The target here is the flagellar assembly factor FliW from a Syntrophomonadaceae bacterium, a protein that helps bacteria build their flagella. The binder is a minibinder of 73 residues. Structures and outcomes are all computed, not measured: each effect comes from comparing the interface scores a structure prediction model gives before and after a change.

Target sequence: MIIKTARFGELDVGEQDIVEFNPGLLGFEKLTRYILMDIAEIPDFKWLQSIDEPNLAFLLVDPFTIKKSYCVELSDDVVNKLEIKEPEQVLVYTIVTVPKSGFKNATTNLVGPLIINWLRKKGKQIIFERDSNSIRYPLISNDSRKLNYGG
Starting binder sequence: MIRVMNFPGRSELLRLVEEIKDAFERLDEEKREIVRELLSALRNRLYAIEENGDDEDIDEIFEEFLREIRKYL

Computed backbone of the complex, before any changes:
Amino acid sequence: MIIKTARFGELDVGEQDIVEFNPGLLGFEKLTRYILMDIAEIPDFKWLQSIDEPNLAFLLVDPFTIKKSYCVELSDDVVNKLEIKEPEQVLVYTIVTVPKSGFKNATTNLVGPLIINWLRKKGKQIIFERDSNSIRYPLISNDSRKLNYGG
Amino acid sequence: MIRVMNFPGRSELLRLVEEIKDAFERLDEEKREIVRELLSALRNRLYAIEENGDDEDIDEIFEEFLREIRKYL
């Protein structure tokens, strides 16, 4: 089907590519149909574009590339609702906020991850509170040393 | 409950899943279950590297499991 988007113009969307968030993301609970779009040559990032609202898209990042120690526990209720049978069915993304000062000050919401079963095309935003997680976790460290990534 | 966390080779495992998903969806249910179990075993083996501090070669682990998975694709 053809959809209109403010950011990407018209897109031809296969029905098999639609991910259902039921309910939708926090603050957008009535918007339940999304597509997950690759960004060329940047595999850690995706766009999550609403099917039904052309002006609504979320920039997502793989939080495990930002904070290696990141961990999410999925309750039995979430596992059942998303029909997750095995952990390898699970994609985890977090929403990126890019301020007008530019990408160098971008942050991601580690408290509100999106959980997607890629096989069943079902997603849910959950709230997962852990000590060091932040709603505004920086994507780019101001420190020139990479202490959290040392082996 | 399912706990999702990082482990050595996580990105490569997700790429493998993405590469095979079309073929996987065409399998009958019996073969899909076998491939699912192989993917789960691969994931568990990669977790063991992190948990045990092993120096296992991730590339060799992936080659071993790919050889087995390909038998069903």

In the starting model, the binder's first strand runs beside target strand Cys71 to Leu74. Binder Ile2 and Val4 share backbone hydrogen bonds with target Leu74 and Val72, and Val4 also packs on Phe64, Leu74 and Val92. Helix 1 follows: Arg10 forms a salt bridge with target Asp62, Leu14 meets Leu91, Val17 and Lys21 lie on Trp118, and Phe24 reaches Leu119. From helix 2, only Arg43 makes a firm contact, on Pro87. This design is the first running best.

The first mutant carries four substitutions: Ile2 to Glu, Val4 to Ala, Leu14 to Gln and Glu25 to Asp. Ile2 packs on target Val79, Val4 on the Phe64 pocket and Leu14 on Leu91, while Glu25 only grazes Leu119. The predicted interaction between the target and this variant suffers. The model settles on no reliable placement, so there are no new contacts to read. A likely factor is the loss of greasy surface at several positions at once, though the four are not separated. The starting design stays.

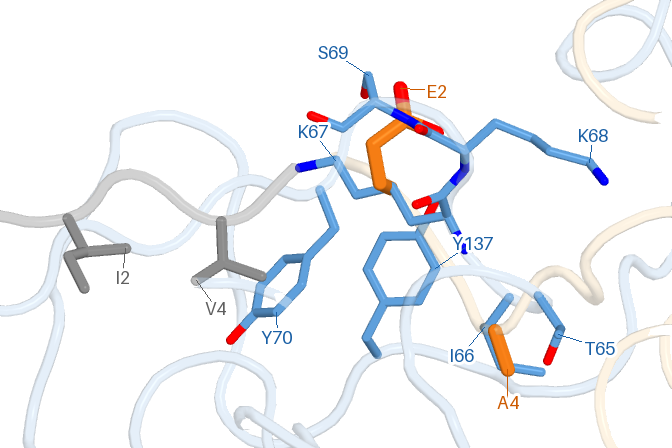
Val4 to Ala and Ile2 to Glu laid onto the earlier pose, old side chains gray and new ones orange, with target residues including Lys68, Ser69 and Tyr70 in blue. Throughout, dashed lines are the polar contacts of just the one model drawn; the discussion ignores those that don't recur across predictions.

The next mutant combines Ile2 to Glu, Arg3 to Phe, Arg10 to Lys and Arg43 to His. Arg3 lies over target Cys71 and Glu73, with the like charge of Arg130 nearby; Arg10 pairs with Asp62 and touches Phe64; Arg43 rests on Pro87. Variant Glu2/Phe3/Lys10/His43, scored against the target: a predicted loss in affinity. The pose is again uncertain. Phe3 gives up a positive charge beside acidic Glu73, which may hurt, but the set cannot assign blame. The starting design stays.

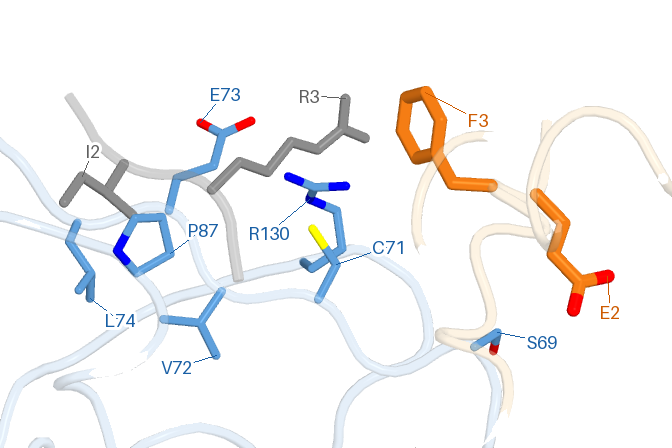
Arg3 to Phe and Ile2 to Glu laid onto the earlier pose, with target residues including Cys71, Glu73 and Arg130.

Now Arg3 to Met, Leu14 to Tyr, Arg15 to Tyr and Lys21 to Ile go in together. Arg15 just brushes target Pro43, and Lys21 packs on Trp118 with Lys121 close by; Arg3 and Leu14 sit as before.
log: mut=Met3/Tyr14/Tyr15/Ile21 vs ref=the running best -> worse, as predicted by the model.
No dependable pose emerges. Three positive charges disappear near a surface that includes Asp44, Asp62 and Glu73, a plausible but unproven cause. The running best is unchanged.

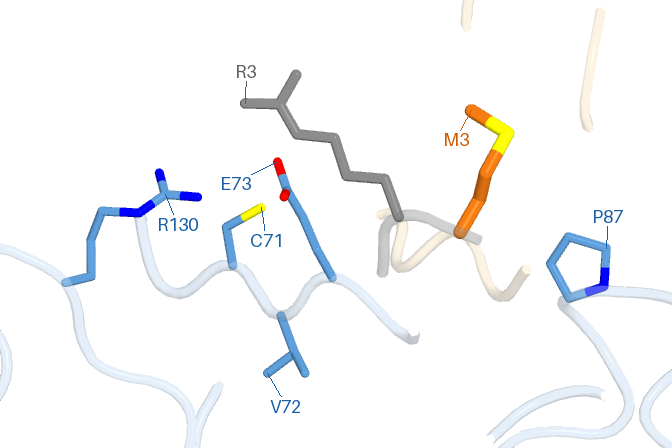
Arg3 to Met laid onto the earlier pose, with target residues including Cys71, Glu73 and Arg130.

Another mutant holds Met1 to Leu, Arg10 to Lys, Leu14 to Met and Val17 to Glu. Met1 packs on target Glu73, and its backbone hydrogen-bonds to Asp76; Val17 lies against Trp118. The predicted interaction between the target and the Leu1/Lys10/Met14/Glu17 variant suffers. The model cannot place it confidently. Putting acidic Glu17 where a greasy side chain met Trp118 looks costly, but the other three changes may contribute. The starting design remains the reference.

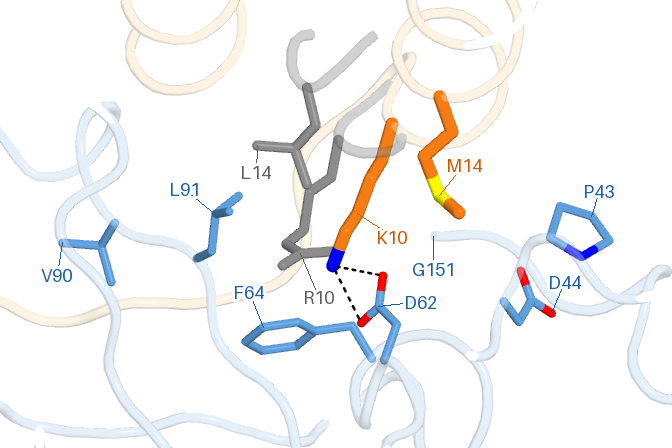
Arg10 to Lys and Leu14 to Met, with target residues including Asp62, Phe64 and Leu91.

Ile2 to Trp, Val4 to Lys, Asn6 to Asp and Leu14 to Ile come next. Asn6, in the loop after the strand, packs on target Phe64; the other three hold the contacts already described. Variant Trp2/Lys4/Asp6/Ile14, scored against the target: a predicted loss in affinity. The pose is not trustworthy. Lys4 would place a charge among Phe64, Leu74 and Val92, which probably suits that greasy pocket poorly. Nothing is carried forward.

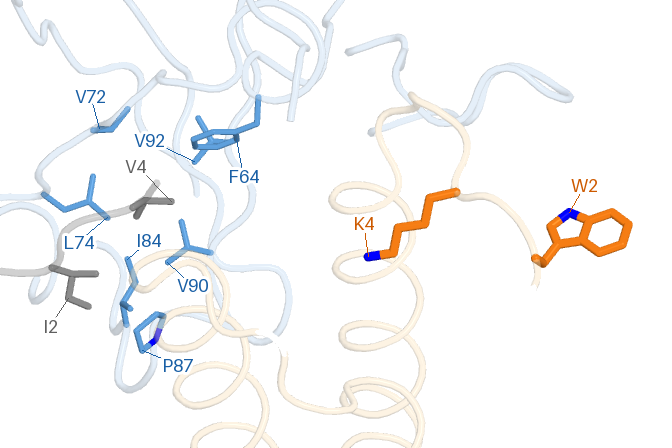
Ile2 to Trp and Val4 to Lys laid onto the earlier pose, with target residues including Phe64, Leu74 and Val92.

A single substitution follows: Arg15 to Met, at a helix 1 position that only grazes target Pro43.
log: mut=Arg15 to Met vs ref=the running best -> worse, a prediction.
Here the change stands alone, so the loss belongs to it. No firm pose supports a contact-level account; losing a positive charge near acidic Asp44 is one possible reason. Arg15 stays.

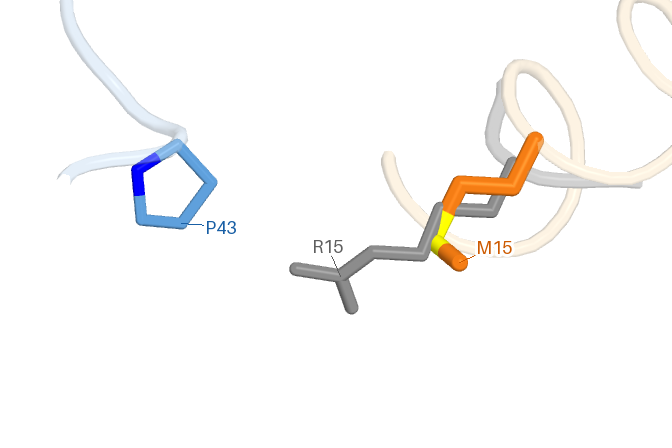
Arg15 to Met, with target residue Pro43.

Another single substitution, Leu14 to Val, trims the helix 1 side chain that packs on target Leu91. The predicted interaction between the target and the Leu14 to Val variant benefits. Val14 still packs on Leu91. Elsewhere, the Asn6 side chain now hydrogen-bonds to the backbone of Lys68, and Glu18 forms a salt bridge with Lys46 while sitting near the like charge of Asp38. The smaller side chain may let the helix settle slightly differently. Val14 is carried forward in the new running best.

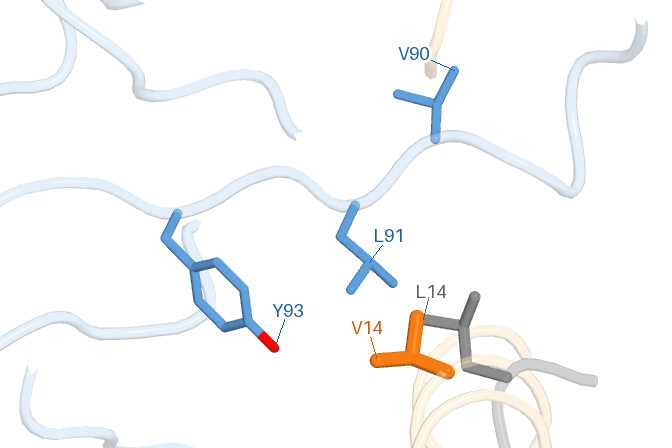
Leu14 to Val, with target residues Val90, Leu91 and Tyr93.

On this background, Met5 to Ile is tested alone. Met5 is a strand residue packed on target Cys71. Variant Met5 to Ile, scored against the target: a large predicted loss in affinity. The model no longer finds a reliable pose. Both side chains are greasy, so polarity does not explain it; the difference in shape may. Met5 stays.

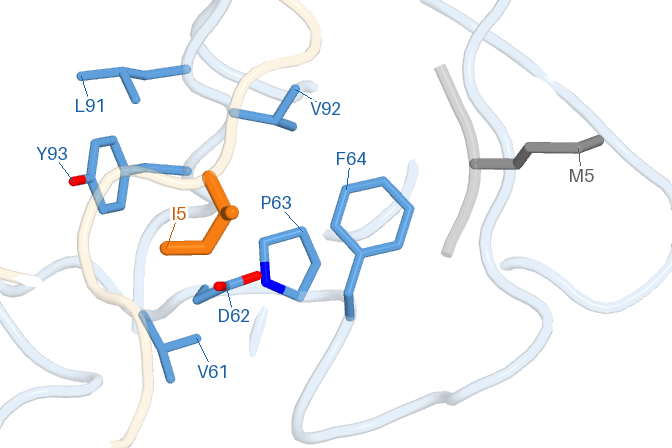
Met5 to Ile laid onto the earlier pose, with target residues including Phe64, Leu91 and Val92.

The next mutant has Ile2 to Phe, Val4 to Leu and Arg36 to Asn. Ile2 now touches target Leu74, Val79 and Ile84; Val4 packs on Phe64 and Leu74; Arg36, on helix 2, skims Glu88 and Gln89.
log: mut=Phe2/Leu4/Asn36 vs ref=the running best -> worse, as modelled.
This pose is readable. Phe2 gains Glu86 and Pro87, and both backbone pairings survive. Yet Leu4 swaps Phe64 for Val90, Asn36 makes no steady contact, and Val14 loses Leu91. The added contacts evidently do not compensate, though which loss matters most is unclear. The Val14 design stays.

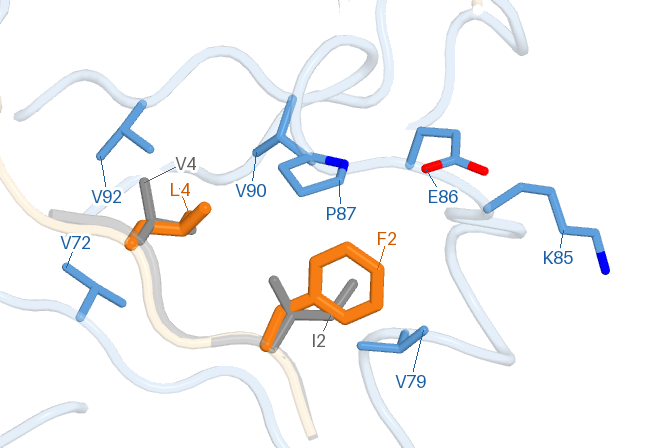
Ile2 to Phe and Val4 to Leu, with target residues including Val79, Pro87 and Val90.

Met1 to Leu, Asn6 to His and Ser11 to Val are combined next. Met1 keeps its Glu73 packing and backbone bond to Asp76, Asn6 packs on Phe64 and bonds to the backbone of Lys68, and Ser11 lightly touches Asp62 and Thr65. The predicted interaction between the target and the Leu1/His6/Val11 variant suffers badly. No pose can be trusted. Val11 offers nothing polar to nearby Asp62, one possible weakness among three untested parts. The running best holds.

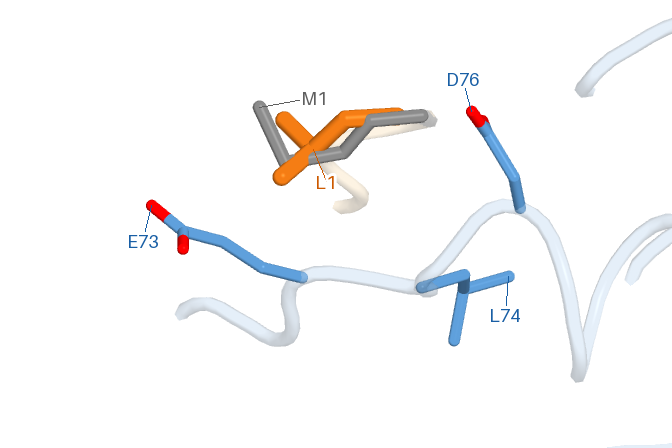
Met1 to Leu, with target residues Glu73, Leu74 and Asp76.

Then come Ile2 to Leu, Arg15 to Ile, Lys21 to Pro and Glu25 to Phe. Arg15 by now packs on target Pro43 and forms a salt bridge with Asp44; Lys21 packs on Trp118, and Glu25 grazes Leu119 and Lys121. Variant Leu2/Ile15/Pro21/Phe25, scored against the target: a large predicted loss in affinity. The pose dissolves. Proline in the middle of a helix normally disrupts it, a strong suspect, though not an isolated one. Nothing is kept.

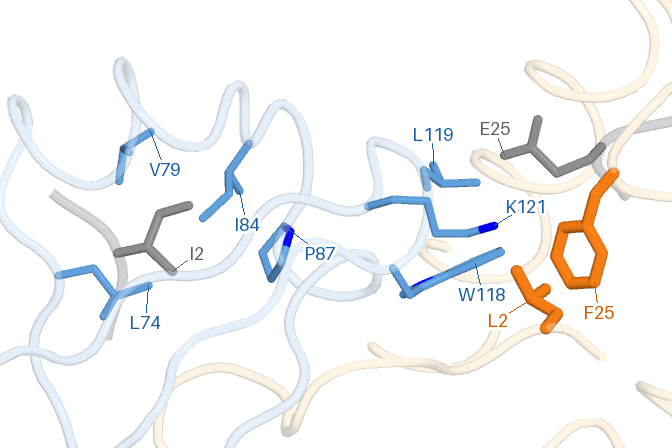
Ile2 to Leu and Glu25 to Phe laid onto the earlier pose, with target residues including Leu74, Trp118 and Leu119.

Phe24 to Tyr is tried by itself. Phe24 packs on target Trp118 and Leu119.
log: mut=Phe24 to Tyr vs ref=the running best -> equivalent, by prediction.
Tyr24 keeps both contacts, and Arg36 now also packs on Leu119. Both rings are aromatic and of similar size, which probably explains the tie. Phe24 stays in the running best.

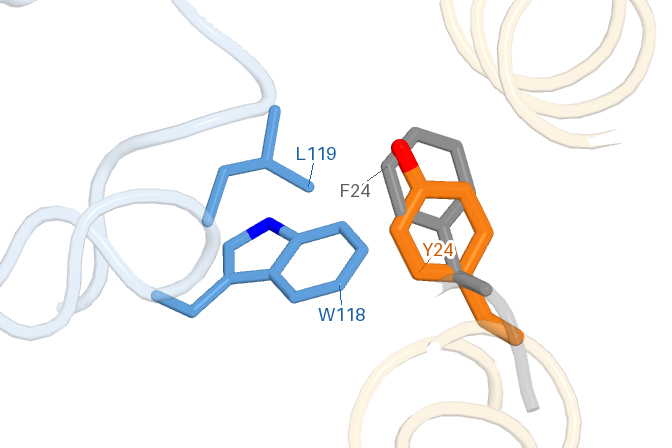
Phe24 to Tyr, with target residues Trp118 and Leu119.

Tyr24 reappears with Arg10 to Leu, Arg36 to Gln and Arg43 to Gly. Arg10 pairs with Asp62, Arg36 skims Glu88 and Gln89, and Arg43 packs on Pro87 and Glu88. The predicted interaction between the target and the Leu10/Tyr24/Gln36/Gly43 variant suffers badly. No usable pose remains. Tyr24 alone is neutral, so suspicion falls on the three lost arginines, which face several target acids. The running best is unchanged.

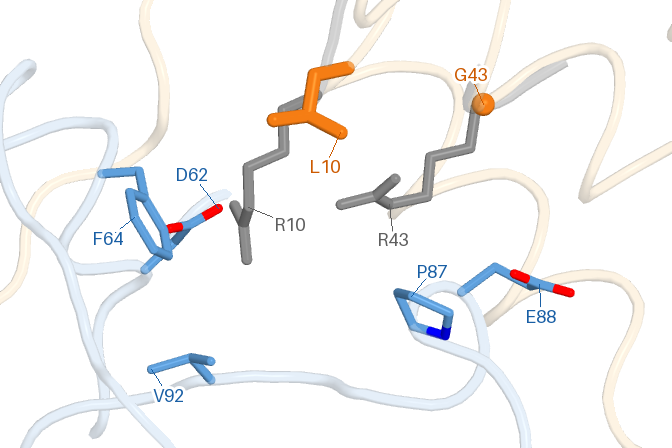
Arg10 to Leu and Arg43 to Gly laid onto the earlier pose, with target residues including Asp62, Pro87 and Glu88.

Met1 to Gly, Asn6 to Gly and Arg36 to Lys form the next mutant. The old residues contact Glu73 and Asp76, Phe64 and Lys68, and the Glu88 edge, in that order. Variant Gly1/Gly6/Lys36, scored against the target: a predicted loss in affinity. Gly1 retains the backbone bond to Asp76, Gly6 only skims Phe64 and Tyr70, Lys36 finds no steady partner, and Glu25 gains Leu119. Side-chain contact shrinks overall, but the contacts do not show which substitution costs most. All three are dropped.

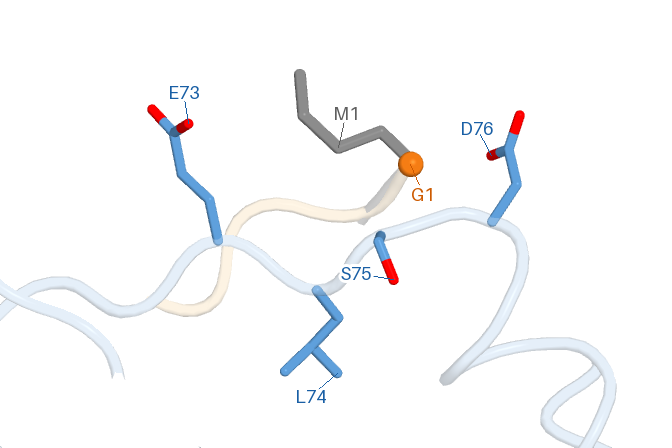
Met1 to Gly, with target residues Glu73, Leu74, Ser75 and Asp76.

Arg3 to Gln, Asn6 to Tyr, Val17 to Ile and Arg43 to Ile follow. Arg3 now forms a salt bridge with Glu73, and Val17 packs on Trp118; Asn6 and Arg43 sit as before.
log: mut=Gln3/Tyr6/Ile17/Ile43 vs ref=the running best -> far worse, a prediction.
The model gives no reliable pose. Gln3 and Ile43 both remove positive charge near target acids, a likely but unseparated cause. The Val14 design stays.

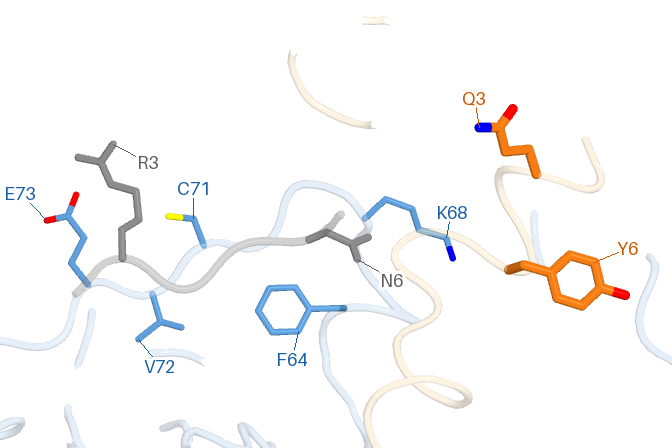
Asn6 to Tyr and Arg3 to Gln laid onto the earlier pose, with target residues including Phe64, Lys68 and Glu73.

Met1 to Gly now joins Ile2 to Met, Val4 to Ile and Glu18 to Lys. Glu18 pairs with target Lys46 and bonds to Tyr93, but sits near Asp38. The predicted interaction between the target and the Gly1/Met2/Ile4/Lys18 variant benefits. Gly1 keeps its bond to Asp76. Met2 reaches Ile84, Glu86 and Pro87; Ile4 adds Pro87 and Val90 to Phe64 and Leu74; Lys18 packs on Trp118. Leu13 and Val17 gain Glu88, and Lys21 gains Leu119, while Arg3 and Met5 lose Cys71 and Val14 loses Leu91. Ile4's extra greasy bulk plausibly helps, but credit stays shared. All four are carried forward.

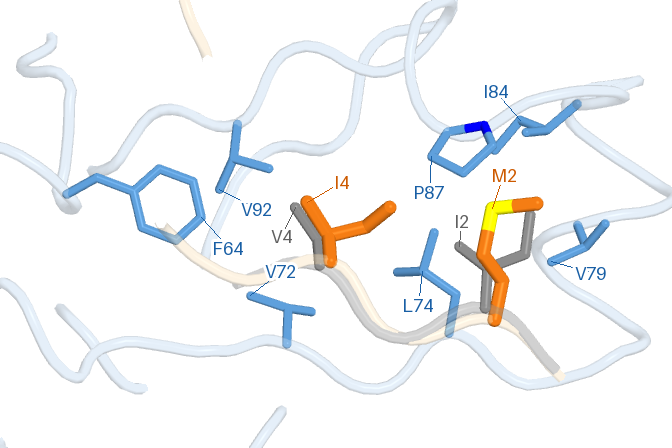
Val4 to Ile and Ile2 to Met, with target residues including Phe64, Leu74, Ile84 and Pro87.

On that background come Asn6 to Gly, Ser11 to Lys and Leu39 to Ile. Asn6 packs on Phe64 and bonds to Lys68's backbone, Ser11 only touches Asp62, and Leu39, on helix 2, has no steady target contact. Variant Gly6/Lys11/Ile39, scored against the target: a predicted gain in affinity. Lys11 forms salt bridges with Asp44 and Asp62, Ile39 packs on Glu88, and Gly6 merely skims Phe64 and Tyr70. Opposite charges make Lys11 the most readable gain, though it is not isolated. All three join the running best.

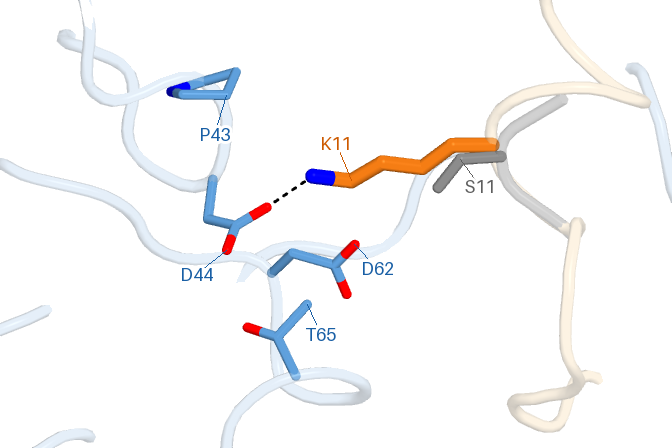
Ser11 to Lys, with target residues Pro43, Asp44, Asp62 and Thr65.

Ile4 to Ser, Lys11 to Arg and Lys21 to Arg are next. Ile4 packs on Phe64, Leu74, Pro87, Val90 and Val92; Lys11 holds its two acids; Lys21 lies on Leu119.
log: mut=Ser4/Arg11/Arg21 vs ref=the running best -> far worse, as predicted.
The pose is lost. Ser4 is small and polar in a greasy pocket, the likeliest problem, since both arginines keep their charge. None is kept.

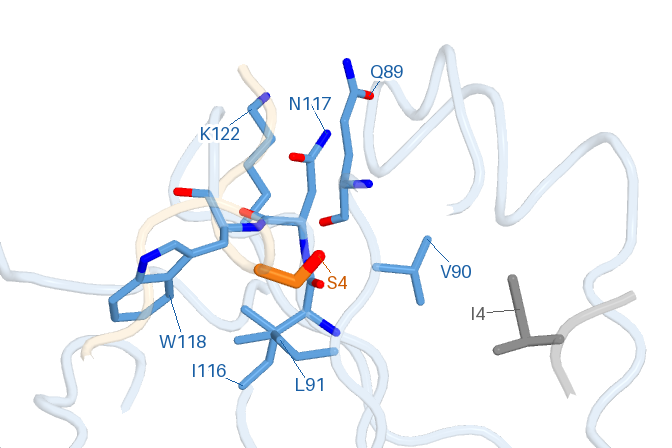
Ile4 to Ser laid onto the earlier pose, with target residues including Val90, Leu91 and Trp118.

Finally, Met5 to Ile is placed alone on the newer background, where Met5 packs on Cys71. The predicted interaction between the target and the Met5 to Ile variant suffers badly. No confident placement results, matching the earlier test of this substitution. Shape remains the tentative explanation. Met5 stays.

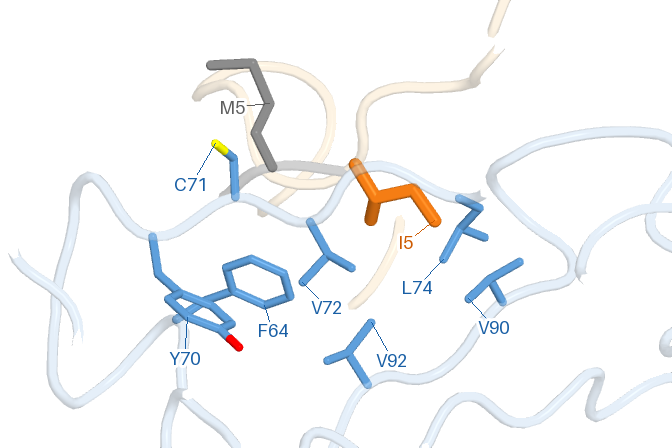
Met5 to Ile, with target residues including Phe64, Cys71 and Val92.

The overall best is therefore the design with Gly1, Met2, Ile4, Gly6, Lys11, Val14, Lys18 and Ile39. It is predicted to be far better than the start, with a confidently modelled interface.

Final binder sequence: GMRIMGFPGRKELVRLVKEIKDAFERLDEEKREIVRELISALRNRLYAIEENGDDEDIDEIFEEFLREIRKYL

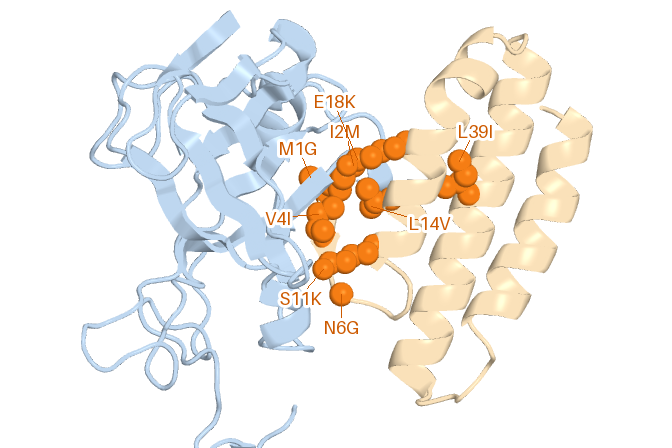
The whole final complex, target pale blue and binder pale orange, with side chains that differ from the start as orange spheres.

What the predictions favor is a greasy strand edge flanked by positive charge. Position 4 wants a branched greasy side chain in the pocket of Phe64, Leu74, Pro87, Val90 and Val92: Ile appears in a gain, while Ala, Lys, Leu and Ser appear only in losing sets. Position 2 accepts Met; Glu, Trp, Phe and Leu all sit in losing sets. Met5 should stay, since Ile alone is far worse on two backgrounds. Val14 is the clearest single gain.

Around these, basic residues suit the acids. Lys11 faces Asp44 and Asp62, Arg3 lies by Glu73, and Arg43 pairs with Glu88. Arg15 is worth keeping, as Met alone loses there. Replacing Arg10, even with Lys, occurs only in losing sets. At position 24, Phe and Tyr are interchangeable. Gly at positions 1 and 6 appears in both losing and gaining sets, so its own effect stays open. The things to avoid are polar or charged side chains in the position 4 pocket, loss of the basic residues facing the acids and, more tentatively, proline within helix 1.